Researcher: The target is an HTH hxlR-type domain-containing protein from Sphingomonadales.

Target sequence: MKTYQPSRSPCPIGRAARVLGDRWVLLILREAFFGAERFEDFIEPLGINRAALTSRLAILQEAGLMVREPPEGKRARYMLTERAKALTPMYREMADWGAQHLFGEDEAPTDWATKVS

Starting minibinder: GFSKEEAREVINKLREIVKNTEDEEDLDELAFQLAITALRYDGEAAEKIERIADNGSLTSKEKLYKALDLLENYPDVVEQYYETYMKNQ

Backbone model:
Amino acid sequence: MKTYQPSRSPCPIGRAARVLGDRWVLLILREAFFGAERFEDFIEPLGINRAALTSRLAILQEAGLMVREPPEGKRARYMLTERAKALTPMYREMADWGAQHLFGEDEAPTDWATKVS
Amino acid sequence: GFSKEEAREVINKLREIVKNTEDEEDLDELAFQLAITALRYDGEAAEKIERIADNGSLTSKEKLYKALDLLENYPDVVEQYYETYMKNQ
Repeated sequence: MKTYQPSRSPCPIGRAARVLGDRWVLLILREAFFGAERFEDFIEPLGINRAALTSRLAILQEAGLMVREPPEGKRARYMLTERAKALTPMYREMADWGAQHLFGEDEAPTDWATKVS
Repeated sequence: GFSKEEAREVINKLREIVKNTEDEEDLDELAFQLAITALRYDGEAAEKIERIADNGSLTSKEKLYKALDLLENYPDVVEQYYETYMKNQ
């Protein structure tokens, strides 16, 4: 079975962007860090349509960020790999930057750090 | 590899499966199988399937029919789908 090939860019950010440069991928991984595993666990908080979620779960599996269990059949669980768990510090920094720069004075961000342990 | 006629035969069988499937989880599984096969064997097909998937105006079945129509033009993807999911069934 052929593994998804990452970008050949010499820039590490360019290689990461090939994998993560989709809004839904970033948010699906966020939900998985919050404990989402089953298909419906992703649908409810994201409001993503079923086909869009399915497409991204396939991408995440080919990129080695999630593993589907069982590999075939319905009611699969989508589990973070160790490669994906290594993204935790990046998500923390992203949450901090978003809270600092993308919120108005009358807005309060959710504390991402207390939800990912 | 598959001729266009051979790919069309497989696609027609898949159209019948979609027609006779009412369970959304079964439709999700088929969509996953098509998406991952395209990702593995033809990045252009995978991009087009992703655009179909993102169309909020379409039902699950409509998206599957459009993906199947698209894949008639990608006999290598259809062949790999057949080998993986249909040949030994």

Modeller: Every structure and outcome here is a computed prediction, with no experimental confirmation.

Researcher: The first mutant combines A31->L and E50->Q. Binder A31, in helix 2, grazes target T54; binder E50, in helix 3, salt-bridges target R56 near the like-charged D22. Would binding stay the same?

Modeller: No, it is predicted to decrease. No reliable pose emerges, so neither mutation can be singled out. The start remains our reference.

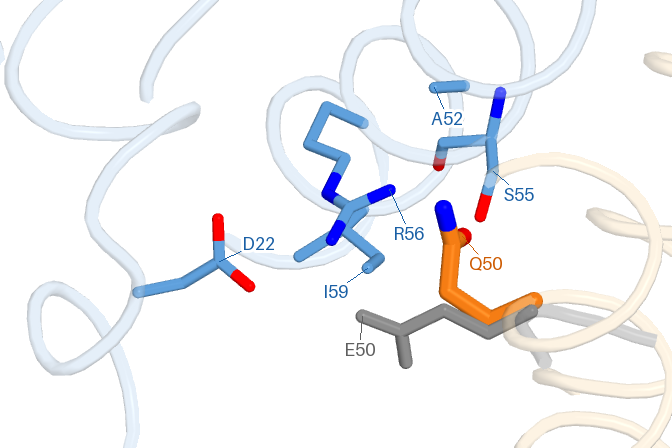
E50->Q overlaid on the earlier pose, with the old side chain gray, the new one orange, and target residues, including D22 and R56, blue. Each close-up shows one of several predicted models, with close polar atoms joined by dashes; some don't hold up in repeat predictions, and the text doesn't count them.

Researcher: What's the verdict on A35->M, where the helix 2 alanine just reaches target A58?

Modeller: Favorable: stronger predicted binding, making this the reference. Methionine lies against target S55, A58 and I59, probably filling space that alanine leaves empty along the target helix.

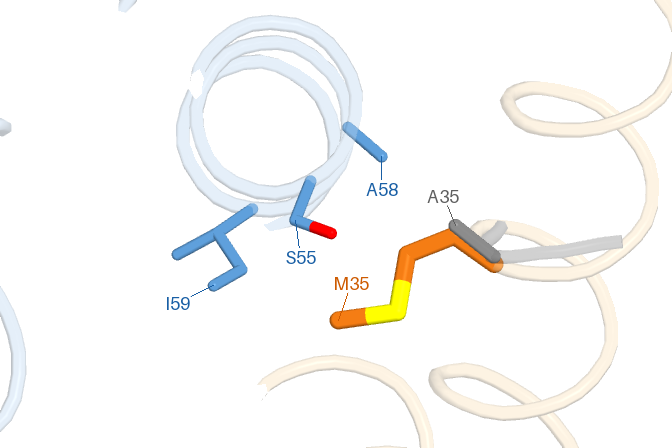
A35->M beside target S55, A58 and I59.

Researcher: M35->F replaces that methionine, and G43->P changes a helix 3 glycine skimming target K2 and T3. Is binding preserved, improved or reduced?

Modeller: Greatly reduced in the prediction, with no dependable placement. The rigid ring may fit poorly, or proline may strain the backbone.

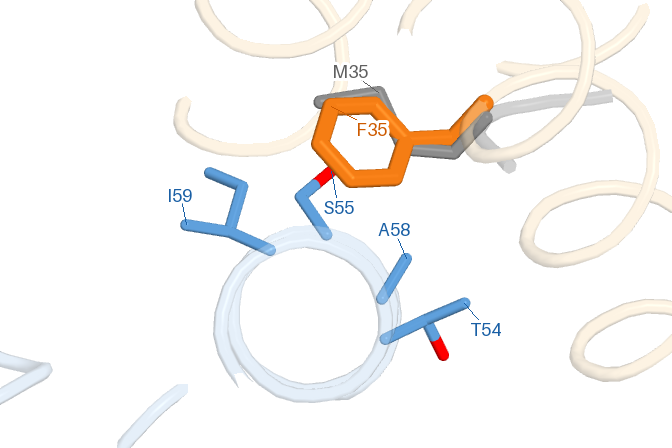
M35->F overlaid on the earlier pose, near target S55, A58 and I59.

Researcher: Up, down or flat for E29->D with E44->V? Binder E29 salt-bridges target R68 and hydrogen-bonds to the G73 backbone; binder E44 pairs with target K2.

Modeller: Sharply down, as modelled, and the pose is uncertain. Aspartate may fall short of its partners, and valine cannot form a salt bridge; either could matter.

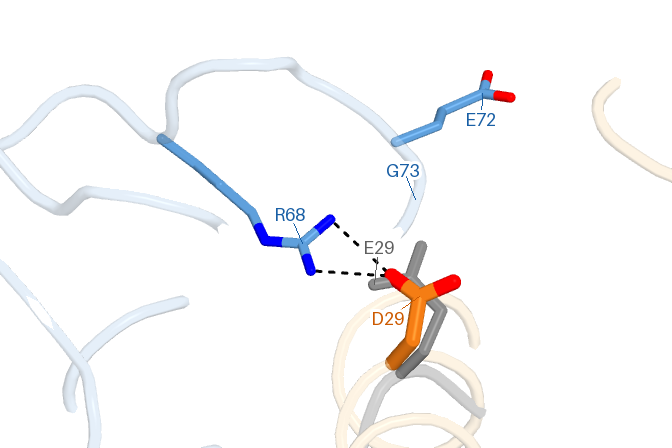
E29->D with target R68, E72 and G73.

Researcher: Binder E24, in helix 2, rests against target R50 and pairs with its charge. With only E24->L, would binding stay the same?

Modeller: Yes, roughly, by prediction. Leucine still touches R50, suggesting this salt bridge is dispensable. The reference keeps glutamate.

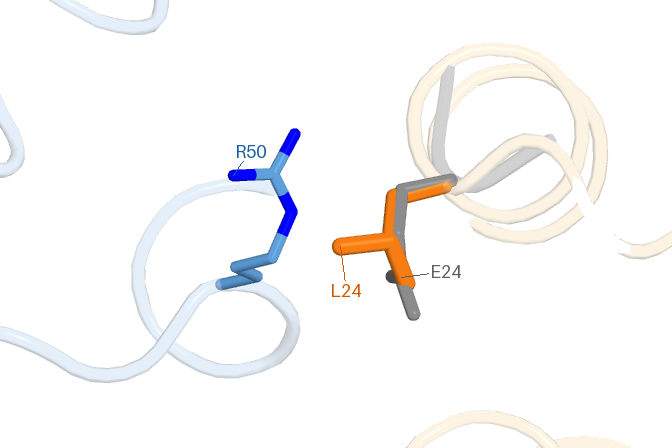
E24->L beside target R50.

Researcher: What's the verdict on E50->D, shortening the binder's acid beside target R56 and D22?

Modeller: Unfavorable: weaker predicted binding. Aspartate keeps the R56 salt bridge and adds a hydrogen bond to target S55, but no longer packs against R56. The shorter chain may bury too little surface.

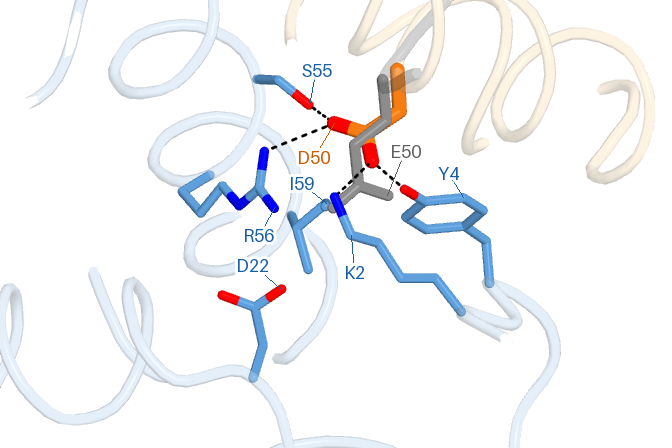
E50->D among target D22, S55, R56 and I59.

Researcher: Binder D54, in helix 3, also salt-bridges target R56. Is binding preserved, improved or reduced after D54->L?

Modeller: Predicted binding is much reduced, and no convincing complex forms. Losing the charge opposite R56 is a likely cause.

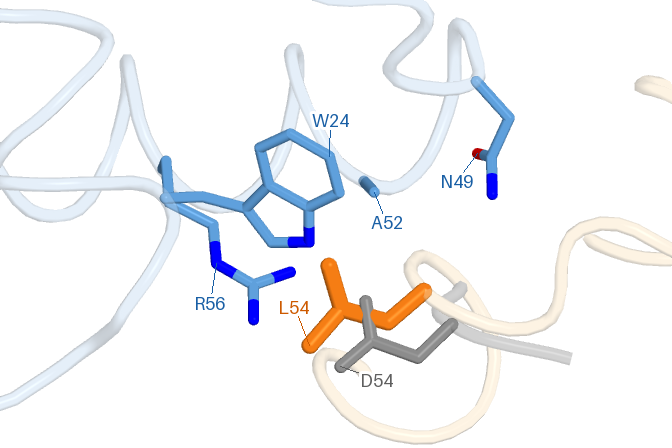
D54->L overlaid on the earlier pose, near target W24, N49, A52 and R56.

Researcher: Up, down or flat for A31->L alone, replacing the alanine that grazes target T54?

Modeller: Up in the prediction, and it becomes the reference. Leucine settles against target A51 and T54. The added nonpolar contact seems to outweigh losses elsewhere, including binder E24's bridge to target R50.

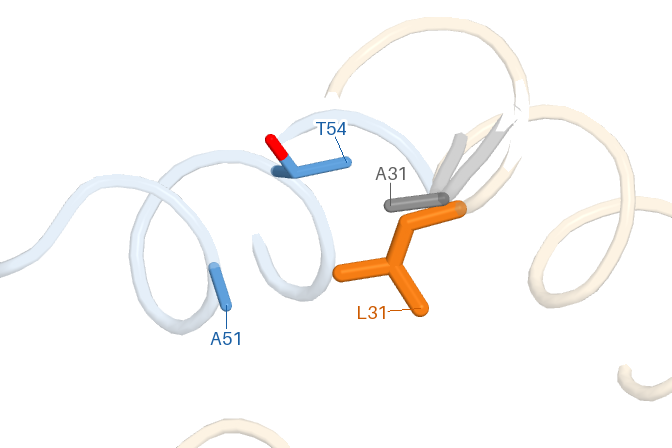
A31->L beside target A51 and T54.

Researcher: Now E50->Q, beside target R56 and D22, comes with K63->V. Binder K63, in helix 4, hydrogen-bonds to target N49 and touches A51. Would binding stay the same?

Modeller: No, it is predicted to increase greatly, and both mutations enter the reference. Glutamine stays against target R56 and valine against A51, while binder E24 regains target R50. Relieving repulsion from target D22 may help, as may a nonpolar neighbor for A51, but their shares are unknown. The reference now includes the first mutant's unfavorable pair, so the surrounding sequence apparently matters.

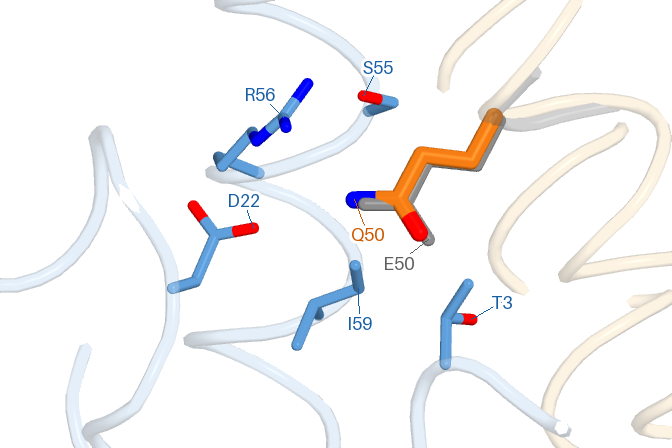
E50->Q among target D22, S55, R56 and I59.

Researcher: What's the verdict on G1->Q with E25->D? Binder G1 has no lasting target contact; E25, in helix 2, touches target K74 and hydrogen-bonds to the R75 backbone.

Modeller: Unfavorable: weaker computed binding. Glutamine makes no lasting contact either. Aspartate gains a bridge to target R50 but loses the backbone bond and approaches target E40, plausibly a poor trade, though its effect is not isolated.

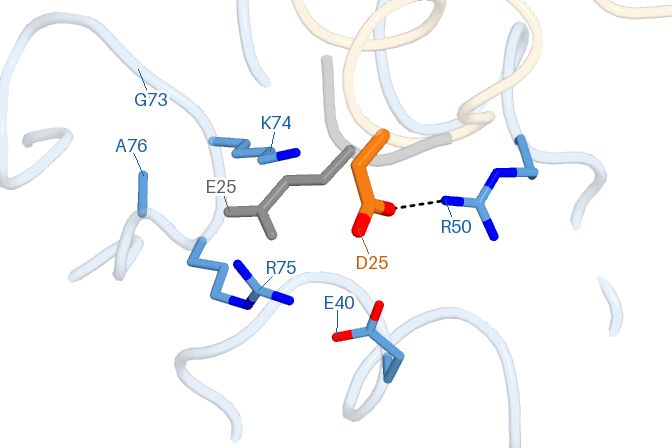
E25->D with target E40, R50, K74 and R75.

Researcher: Binder A53, in helix 3, sits against target A51. Is binding preserved, improved or reduced with A53->L?

Modeller: Heavily reduced, as predicted here. Leucine reaches target S55 as well, but binder E29 and F32 lose packing against target R68 and Q61, respectively. The bulk may shift the whole binder.

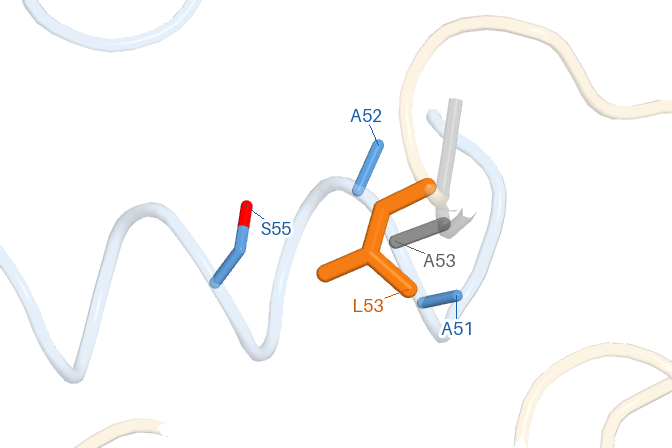
A53->L beside target A51, A52 and S55.

Researcher: Up, down or flat when A53->L comes with F32->D? Binder F32, in helix 2, contacts target T54, L57, A58, Q61, R68 and Y78.

Modeller: Far down in the prediction, with no trustworthy pose. Burying a charge in that largely nonpolar site is probably costly, but A53->L alone already causes a large drop.

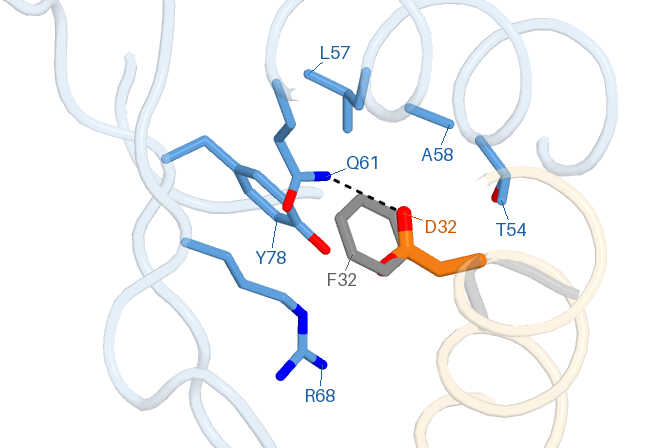
F32->D among target T54, L57, R68 and Y78.

Researcher: Binder I36, in helix 2, touches target A58, Q61 and E62. If I36->V were the only difference, would binding stay the same?

Modeller: Yes, little change is expected. Valine keeps only A58, suggesting the other contacts add little. Isoleucine stays in the reference.

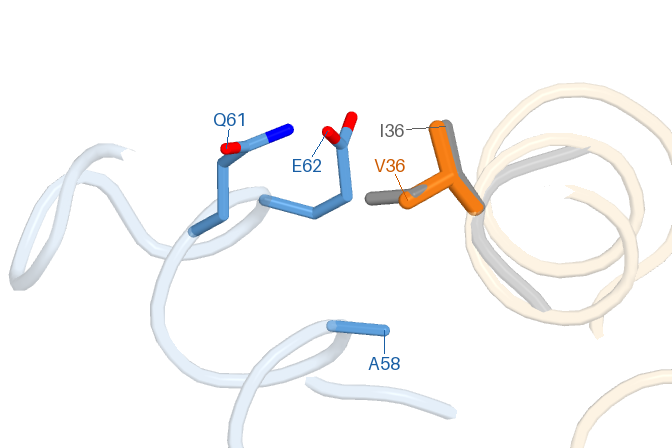
I36->V beside target A58, Q61 and E62.

Researcher: What's the verdict on Q50->L, replacing the glutamine lying against target R56?

Modeller: Indifferent: no real predicted change, so glutamine stays. Leucine meets target I59 instead, and binder E29 loses its bridge to target R68. The new hydrophobic contact may offset the losses.

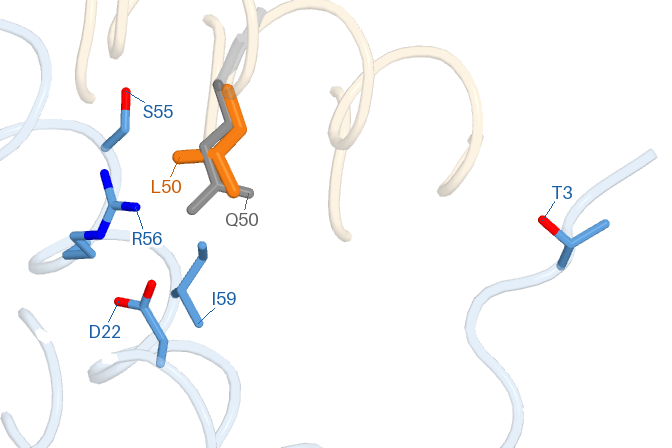
Q50->L among target D22, R56 and I59.

Researcher: Binder L31 touches target A51 and T54, and binder A53 shares A51. Is binding preserved, improved or reduced following L31->M with A53->Y?

Modeller: Greatly reduced, as modelled. Methionine adds target R50, while tyrosine adds S55 and a backbone hydrogen bond with A52. Yet binder E29 and F32 lose the same packing as with A53->L, hinting again at crowding, though methionine may contribute.

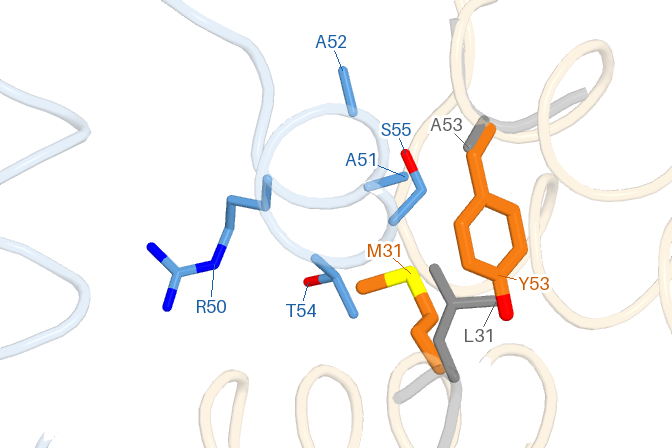
A53->Y and L31->M with target R50, A51, A52, T54 and S55.

Researcher: Up, down or flat for F32->T with G43->E? These replace the ring against target L57 and Y78 and the glycine skimming target K2.

Modeller: Predicted binding goes down. Threonine only brushes target T54, A58 and Q61. Glutamate pairs with target R18, but that probably cannot make up for the lost packing.

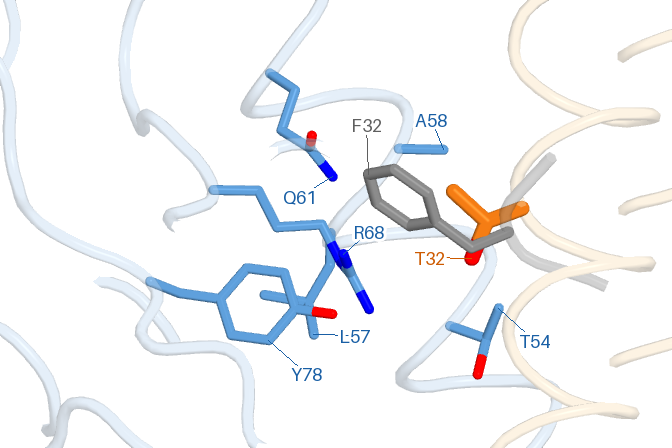
F32->T among target T54, L57, A58, Q61 and Y78.

Researcher: Would binding stay the same with D54->Y, replacing the aspartate paired with target R56?

Modeller: No, it is expected to decrease. Tyrosine lies against R56 without the salt bridge, and binder E29 loses target R68. As with leucine here, the missing negative charge seems important.

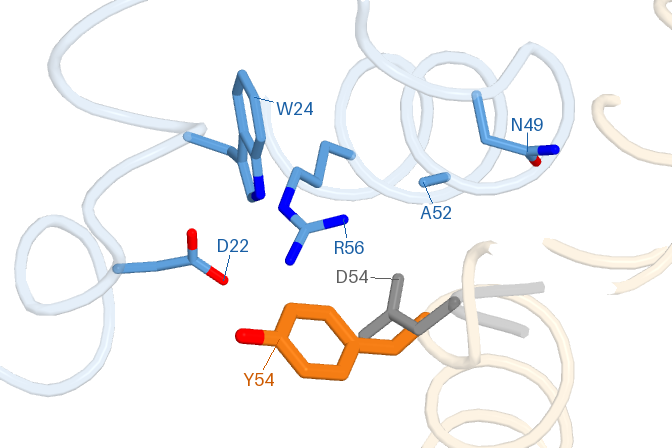
D54->Y near target W24, N49, A52 and R56.

Researcher: What's the verdict on M35->H, where methionine covers target S55, A58 and I59?

Modeller: Unfavorable: weaker modelled binding. Histidine keeps those neighbors and hydrogen-bonds to S55, but binder I36 loses target A58. A flexible nonpolar chain probably fits better than a ring, consistent with the phenylalanine mutant.

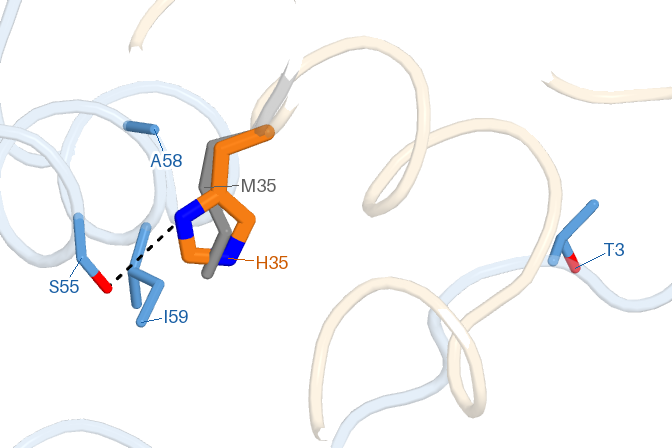
M35->H beside target S55, A58 and I59.

Researcher: Is binding preserved, improved or reduced by F32->L, at the ring contacting target T54, L57, A58, Q61, R68 and Y78?

Modeller: Preserved, according to the prediction. Leucine loses Q61 and Y78 but holds the rest, so hydrophobic bulk appears to matter more than aromaticity. The reference is unchanged.

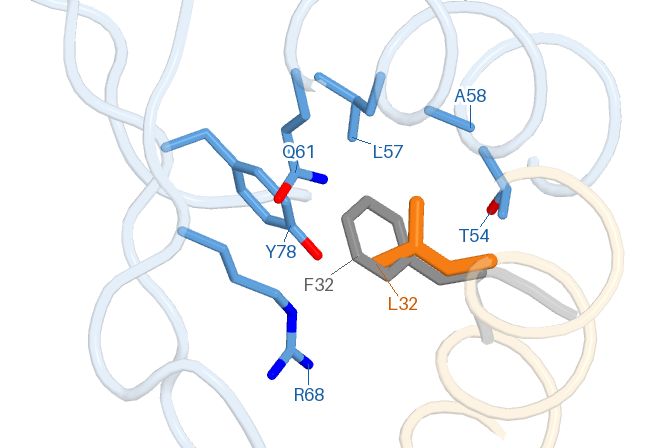
F32->L among target T54, L57, A58, R68 and Y78.

Researcher: Which design is best overall?

Modeller: The one carrying A31->L, A35->M, E50->Q and K63->V. Its predicted binding is far better than the start's, with a confidently modelled interface.

Final sequence: GFSKEEAREVINKLREIVKNTEDEEDLDELLFQLMITALRYDGEAAEKIQRIADNGSLTSKEVLYKALDLLENYPDVVEQYYETYMKNQ

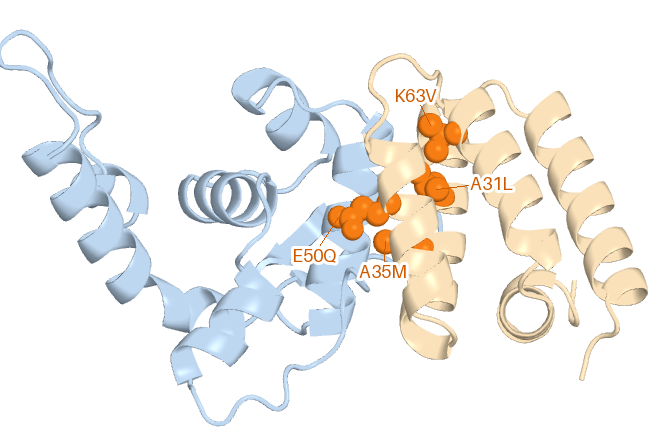
The final complex, with the target pale blue, the binder pale orange and side chains that differ from the start as orange spheres.

Researcher: What does this target want from a binder?

Modeller: The predictions favor a nonpolar face on binder helix 2, laid along the target helix spanning A51 to E62. On the binder, that means leucine at 31, phenylalanine or leucine at 32, methionine at 35 and isoleucine or valine at 36. Binder L39 extends this face, though no mutant tests it.

Around that face, they favor binder D54 opposite target R56, a small alanine at 53, and an uncharged glutamine or leucine at 50 together with valine at 63. Glutamates at binder 25 and 29 appear to suit target R68 and the loop around K74, though that evidence comes from double mutants.

They disfavor bulk at binder 53, rings at 35, aspartate at 50, loss of the acid at 54 and, less certainly, small polar or charged residues at 32. Extra contacts seem to help where there is room for them, and to hurt where they disturb the packing of helix 2.